# Substitutions in a nanobody against ribonuclease VapC

Target, ribonuclease VapC: MILIETDVVSELMRPLPAPAVLDWFGRQDDAGLHLSAVGEAELRRGALIFPAGRRRDRLIAEINALVWDDFGHRVLPFDSAAAREFAAIFADRRAAGRAISFPDCQIAAIARCHGAAIATRNGRDFEGCGIKIVDPWIPR

Starting nanobody, numbered sequentially along the chain: QLQLVESGGGLVQAGGSMRLSCAASRNTTFLSVGWHRQAPGKQRELVAKIFALFTVYADSVKGRFTISRDNTKNTVYLQMNSLKVEDTAVYYCAASTKDSEETYWGQGTQVTVSS

Co-folded model of the target and the binder:
Amino acid sequence: MILIETDVVSELMRPLPAPAVLDWFGRQDDAGLHLSAVGEAELRRGALIFPAGRRRDRLIAEINALVWDDFGHRVLPFDSAAAREFAAIFADRRAAGRAISFPDCQIAAIARCHGAAIATRNGRDFEGCGIKIVDPWIPR
Amino acid sequence: QLQLVESGGGLVQAGGSMRLSCAASRNTTFLSVGWHRQAPGKQRELVAKIFALFTVYADSVKGRFTISRDNTKNTVYLQMNSLKVEDTAVYYCAASTKDSEETYWGQGTQVTVSS
Repeated sequence: MILIETDVVSELMRPLPAPAVLDWFGRQDDAGLHLSAVGEAELRRGALIFPAGRRRDRLIAEINALVWDDFGHRVLPFDSAAAREFAAIFADRRAAGRAISFPDCQIAAIARCHGAAIATRNGRDFEGCGIKIVDPWIPR
Repeated sequence: QLQLVESGGGLVQAGGSMRLSCAASRNTTFLSVGWHRQAPGKQRELVAKIFALFTVYADSVKGRFTISRDNTKNTVYLQMNSLKVEDTAVYYCAASTKDSEETYWGQGTQVTVSS
């Protein structure tokens, strides 16, 4: 089970994605790929900051198809189980003097309660959260 | 049980074109569909995949091969142009459904590119 971060999703949506990311994506078991509700919120917010127009409308339609039609139940919620993991991660990071942002802590909590790895370029934000980190930009 | 059946393989000269088809045994909603190949003495490798709105190609086939699907026929296609001898392999169709954690594989179809 792999939770893909918005940086990976955004890269795959580019006209010419990085070769390493394409190679990594091609090797994955697609049924194991998941998105978080926090990741969905980030994608939708990124689209809504564009001015009203054809580009914004197209991007919103692509996100709707990705989230509702393609991922569906593999968009993982921040629920009560994730909230318990969130509290533990946040407290541990604060005690270690390495504060974590709320969105990153929510993503880490979702991943941890499902035993999922996180795929991201920004893996440093998740170090010490008790989760496996995969960087798709690093070549095999 | 979902079954995938490949067709369209055979012998073709280098520089030629060929179209592979893969039909699903029943109507289904695909999460992903793709083509893999295995050349003699090599490991199976991805050729092309459609996952959601993402379409990916192996570097060796970019610009020469095109994957497509027809959801009304539950069929996926691989258009192969400008074929090279190194494209000689058994080509396998693979698919995943939205409600399963399993990948389904076809039996394979031989593609032979002669010089």

Nothing here is measured: the structures come from a prediction model, and each effect reflects how that model rates the interface.

## Variant 1: K49Y

K49Y, in the nanobody's CDR2, greatly reduces predicted binding. In the starting design, K49 forms a salt bridge with target D30 and a hydrogen bond to the backbone of target F25. Tyrosine is uncharged and much less flexible, so it probably cannot fill this role. The model cannot place the variant reliably, and the starting design remains the template, the best design so far and the one to which new substitutions are added.

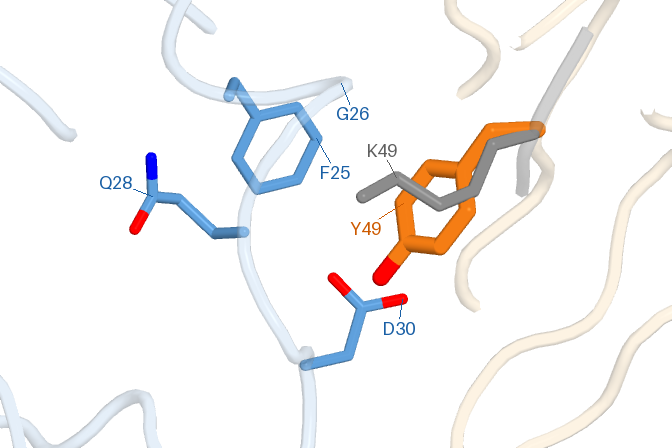
K49Y is laid onto the earlier design's pose near target F25, G26, Q28 and D30, with the old side chain gray, the new one orange and target residues blue. The close-ups each come from a single predicted structure, whose polar contacts are dashed; the text counts only contacts that most of the models share.

## Variant 2: K49Y, A52Y and S100M

Combining K49Y with A52Y and S100M also gives a far poorer predicted binder, and the template stays. There, nanobody A52 rests against target D70, while S100 in CDR3 only grazes target A31. The variant has no dependable structure for comparison. Since K49Y is so damaging alone, we learn only that the two larger side chains do not rescue it.

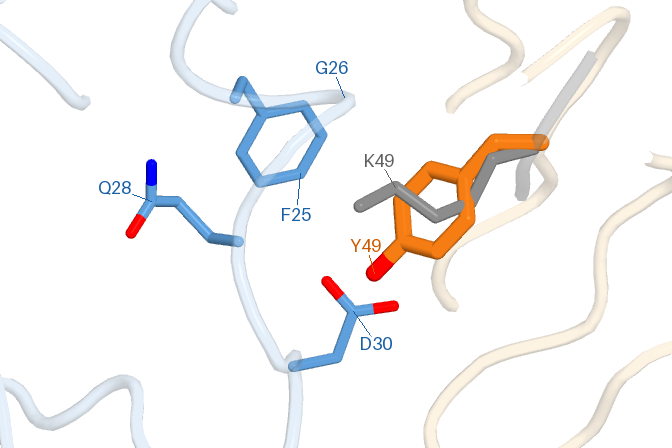
K49Y from this variant is overlaid on the earlier pose, beside target F25, G26, Q28 and D30.

## Variant 3: L31M and F54S

With L31M and F54S, predicted binding is sharply reduced, so neither is kept. In the template, L31 in CDR1 touches target D30 and A31, and F54 in CDR2 lies on a hydrophobic patch made of target L12, M13, F25 and L66. A small, polar serine would cover that patch poorly. This makes F54S the likelier cause, although the substitutions are not separated and the variant's placement is uncertain.

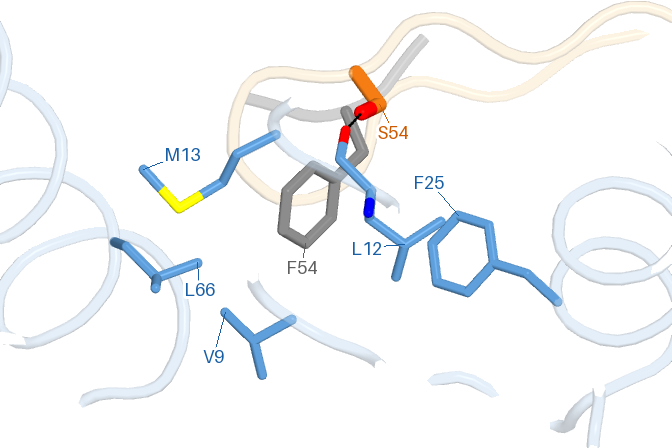
F54S is shown with target V9, L12, M13, F25 and L66.

## Variant 4: L31F, T55I and E102T

L31F, T55I and E102T leave predicted binding essentially unchanged and are not carried forward. The nanobody's F31 still meets target D30 and A31, and also reaches D70, F71 and R74. Its T97 and K98 gain backbone hydrogen bonds to target R74 and H73, respectively. Nanobody position 55 has no lasting contact either way, and T102 merely brushes target A31. A longer list of contacts need not mean a better predicted binder.

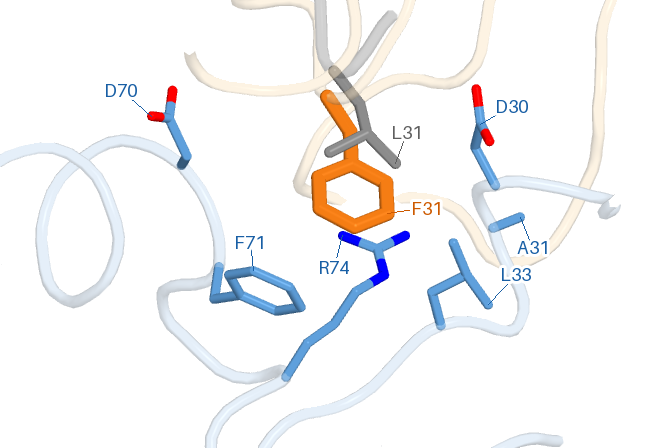
L31F appears among target D30, A31, L33, D70, F71 and R74.

## Variant 5: L31P and F54V

The pair L31P and F54V improves predicted binding, and this variant becomes the template. Nanobody P31 sits against target D70, whereas the leucine lay on D30 and A31. V54 keeps hydrophobic contact with target L12 and F25 but no longer reaches M13 or L66. Elsewhere in the nanobody, V56 meets target G26, and K98 loses its hydrogen bonds to target D69 and R74.

Proline restricts the backbone and may hold CDR1 in a useful shape, while valine, unlike serine, keeps position 54 nonpolar. The contacts alone do not explain the gain, and neither substitution can be credited separately.

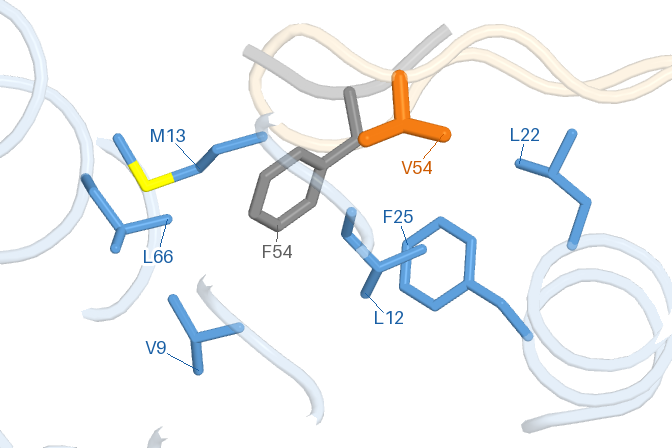
F54V is drawn with target V9, L12, M13, L22, F25 and L66.

## Variant 6: S96V

S96V, in CDR3, makes a better predicted binder and joins the template. The serine hardly reaches target A31, but valine fits against both D30 and A31, and nanobody S100 gains a backbone hydrogen bond to target R74. As the only substitution, S96V accounts for the gain. Its branched, nonpolar side chain plausibly suits the methyl group of target A31 and helps settle the loop.

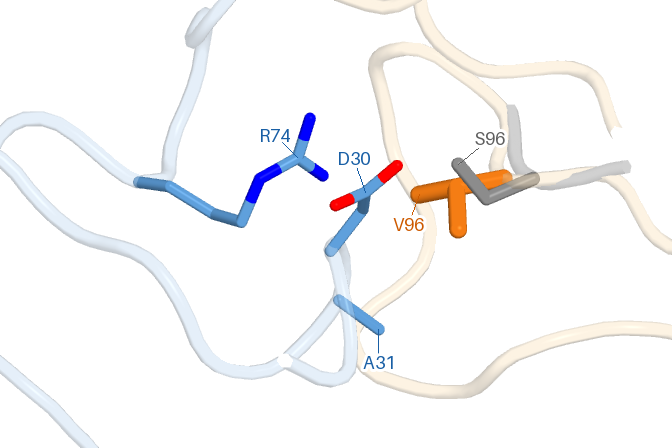
S96V is shown beside target D30, A31 and R74.

## Variant 7: P31R, F51M and V96L

Predicted binding is reduced by P31R, F51M and V96L together, so the template is retained. Nanobody R31 hydrogen-bonds to the backbone of target W68 and D69. M51 keeps the phenylalanine's contacts with target F25, D30 and F71 and adds D70, while L96 touches the same residues as valine. Nanobody V56 gains contact with target L22, but T97 loses its backbone hydrogen bond to target R74. Exchanging a rigid proline and an aromatic ring for flexible chains may cost more than the new contacts return, though no one substitution is isolated.

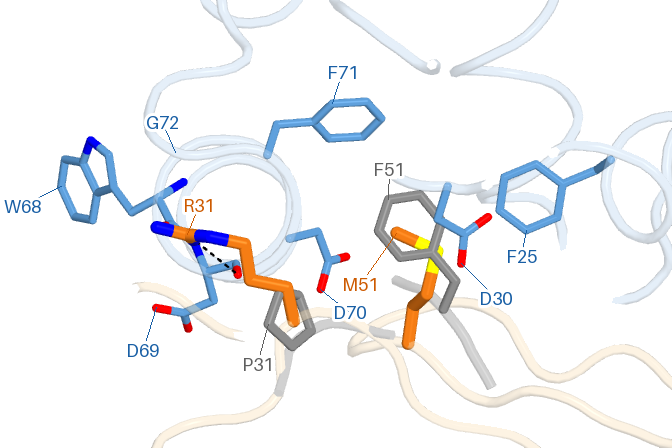
F51M and P31R appear with target F25, D30 and the stretch from W68 to G72.

## Variant 8: F51Y and D99N

F51Y with D99N yields a poorer predicted binder, and both are dropped. Nanobody Y51 retains contact with target F25, D30 and F71, adds L33 and hydrogen-bonds to R74. N99 forms a hydrogen bond with target H73, which the aspartate only skimmed. These added contacts do not explain the decline. One possibility is that moving tyrosine's hydroxyl out of water and into a largely hydrophobic site costs more than its hydrogen bond repays.

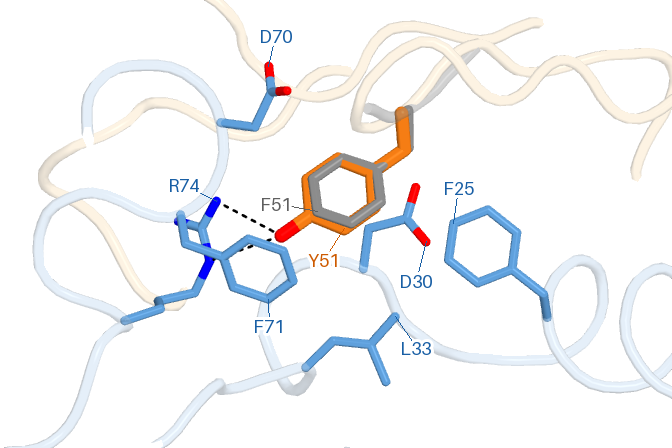
F51Y is shown among target F25, D30, L33, D70, F71 and R74.

## Variant 9: V96I, D99S and E101S

With V96I, D99S and E101S, predicted binding is improved, and all three enter the template. The contacts change little: nanobody I96 lies against target D30 and A31 as valine did, and positions 99 and 101 stay at the fringe, near target H73 and A31. Isoleucine's extra carbon may fill the space better. Removing negative charge from CDR3 could also ease its approach to a target surface bearing D29, D30, D69 and D70. This variant cannot distinguish those explanations.

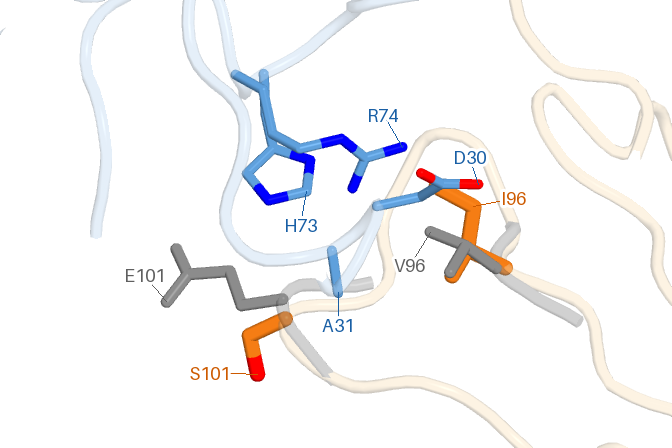
V96I and E101S are drawn with target D30, A31, H73 and R74.

## Variant 10: P31L and I96V

Restoring earlier residues through P31L and I96V greatly reduces predicted binding, and the template stands. Nanobody L31 touches target D70, as proline does, and also R74, while V96 keeps the isoleucine's partners. No lost contact accounts for so large a drop. Greater freedom in CDR1, a looser fit at nanobody position 96, or both could be responsible.

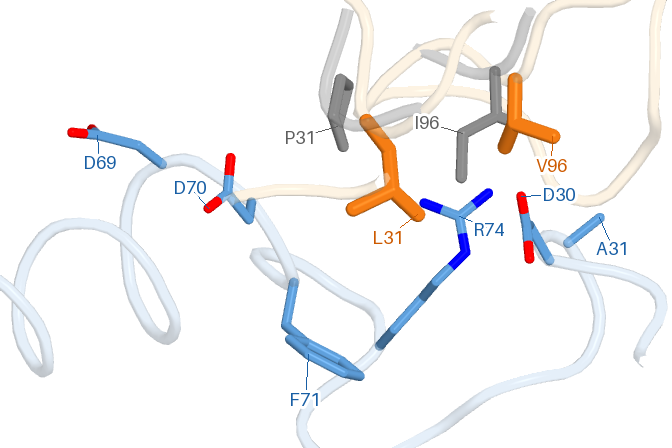
I96V and P31L appear with target D30, A31, D69, D70, F71 and R74.

## Variant 11: P31L and S99D

P31L paired with S99D produces a much poorer predicted binder, which is set aside. Nanobody L31 now contacts target D69 instead of D70, and D99 has no stable contact. CDR3 also loosens: T97 and S100 lose their backbone hydrogen bonds to target R74, and K98 no longer rests against target D69. P31L is shared with the previous variant, which points toward the loss of proline, though the added negative charge could contribute here.

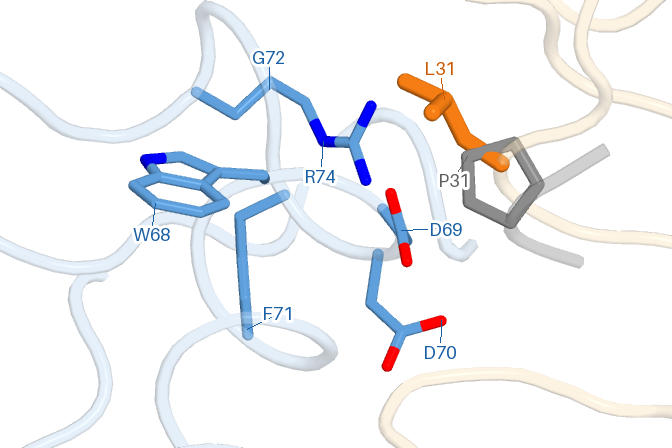
P31L is shown near target W68, D69, D70, F71, G72 and R74.

## Variant 12: F51R

F51R alone severely reduces predicted binding and is not adopted. The template's F51 nestles among target F25, L33 and F71, and also touches D30 and D70. Arginine might seem a good partner for those aspartates, yet the model finds no convincing arrangement for the complex. The likely lesson is that this site needs a hydrophobic ring, despite the acidic residues around it.

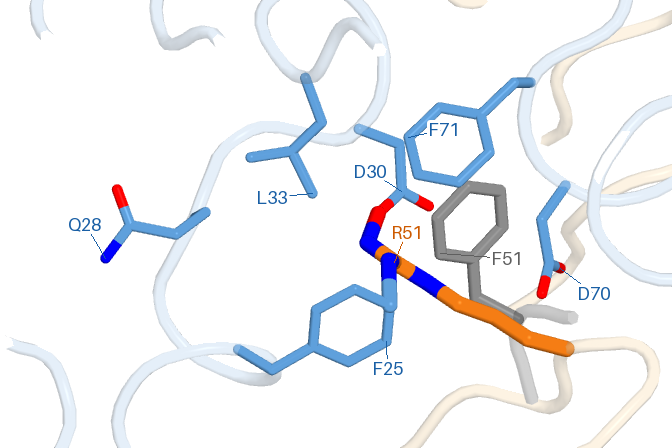
F51R is drawn with target F25, Q28, D30, L33, D70 and F71.

## Variant 13: F51M and K98R

The variant carrying F51M and K98R is a far poorer predicted binder, so the template holds. Nanobody M51 keeps most of the ring's neighbors but loses target D70. R98 preserves the salt bridge with target D69, while trading lysine's hydrogen bond to the backbone of target W68 for one from its own backbone to target H73. Either substitution could matter, but every variant that replaces F51 has fared worse, consistent with a need for phenylalanine's flat, nonpolar shape.

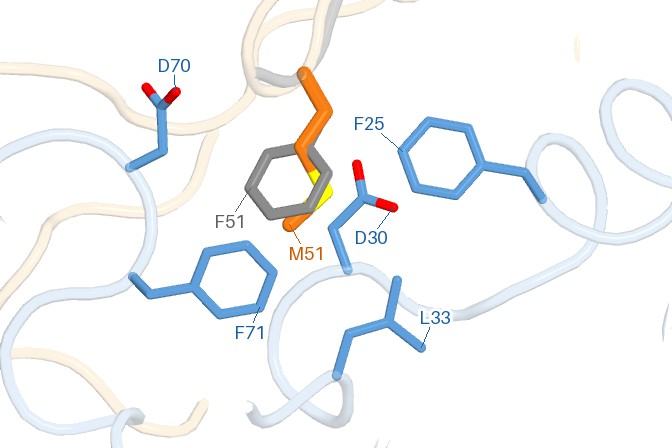
F51M appears among target F25, D30, L33, D70 and F71.

## Variant 14: S99D

Predicted binding is about the same with S99D alone, and the template keeps its serine. Both side chains make only glancing contact with target H73. This helps interpret earlier results: P31L is probably behind the large loss in variant 11, and the gain in variant 9 more likely comes from V96I, E101S or both than from D99S.

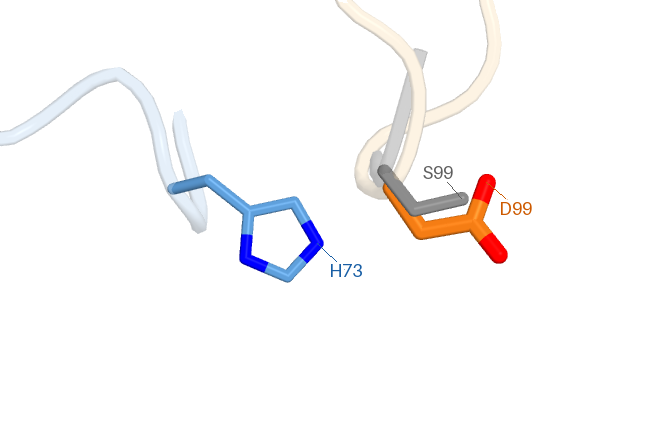
S99D is shown next to target H73.

## Variant 15: K49H, V56T and T97E

Together, K49H, V56T and T97E strongly reduce predicted binding, and none is kept. In the template, K49 pairs with target D30 and hydrogen-bonds to the backbone of target F25 and Q28. Nanobody V56 leans on target F25, and the backbone of T97 bonds to target R74.

The variant cannot be positioned with confidence, so any explanation rests on chemistry. Histidine is shorter than lysine and mostly neutral, threonine brings a hydroxyl to a nonpolar contact, and glutamate adds negative charge near an acidic surface. Losing K49 fits variant 1, but all three may contribute.

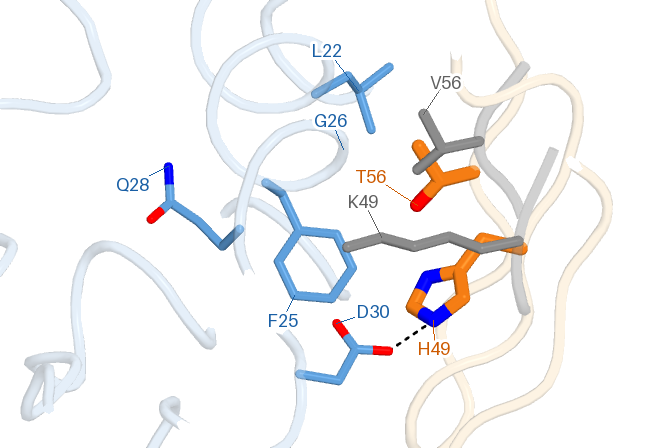
K49H and V56T are drawn with target L22, F25, G26, Q28 and D30.

## Variant 16: P31N

P31N gives a poorer predicted binder, so proline stays. Nanobody N31 maintains contact with target D70 and adds a hydrogen bond to the backbone of target D69, while L53 gains a backbone hydrogen bond to target D70. However, the bond from nanobody T97 to target R74 disappears, as in variants 7 and 11. This single substitution suggests that proline's influence on loop shape is worth more than extra hydrogen bonding.

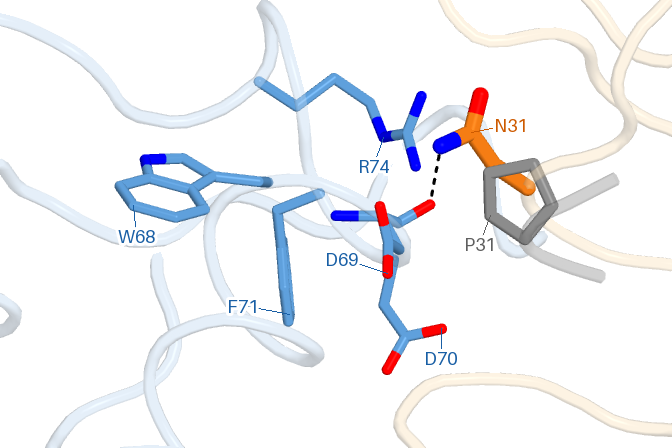
P31N appears beside target W68, D69, D70, F71 and R74.

## The final design

The best design is variant 9, a far better predicted binder than the starting nanobody, from which it differs by L31P, F54V, S96I, D99S and E101S.

Final sequence: QLQLVESGGGLVQAGGSMRLSCAASRNTTFPSVGWHRQAPGKQRELVAKIFALVTVYADSVKGRFTISRDNTKNTVYLQMNSLKVEDTAVYYCAAITKSSSETYWGQGTQVTVSS

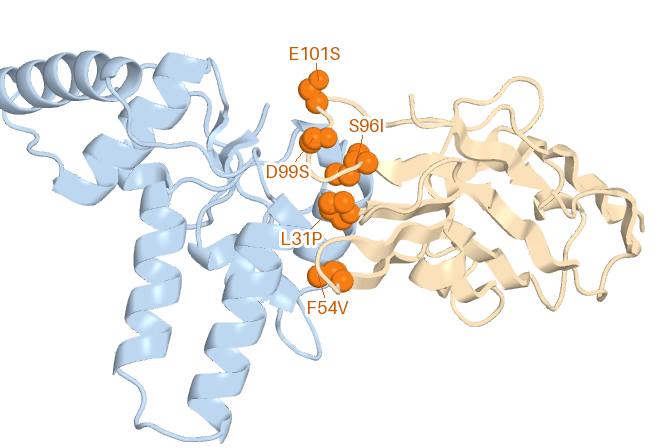
The whole final complex shows the target in pale blue and the nanobody in pale orange, with side chains that differ from the start as orange spheres.

## What VapC wants from a binder

The predictions favor an interface anchored by CDR2. Nanobody position 49 calls for lysine, whose long, positive side chain reaches target D30 and the nearby backbone. Position 51 calls for phenylalanine among target F25, L33 and F71. Nonpolar residues at nanobody positions 54 and 56 cover the area around target L12 and F25, and valine suffices at both.

In the other loops, the predictions favor proline at position 31, against target D70, and a branched hydrophobic residue, isoleucine or valine, at 96, against target D30 and A31. The final model also has a salt bridge from nanobody K98 to target D69 and backbone hydrogen bonds from T97 and S100 to target R74, though none is tested in isolation. Nanobody position 99 accepts serine or aspartate.

The predictions argue against replacing the nanobody's K49, F51 or P31 and, less certainly, against making its positions 54 and 56 polar. They also discourage giving up a well-fitting nonpolar side chain merely to add a hydrogen bond.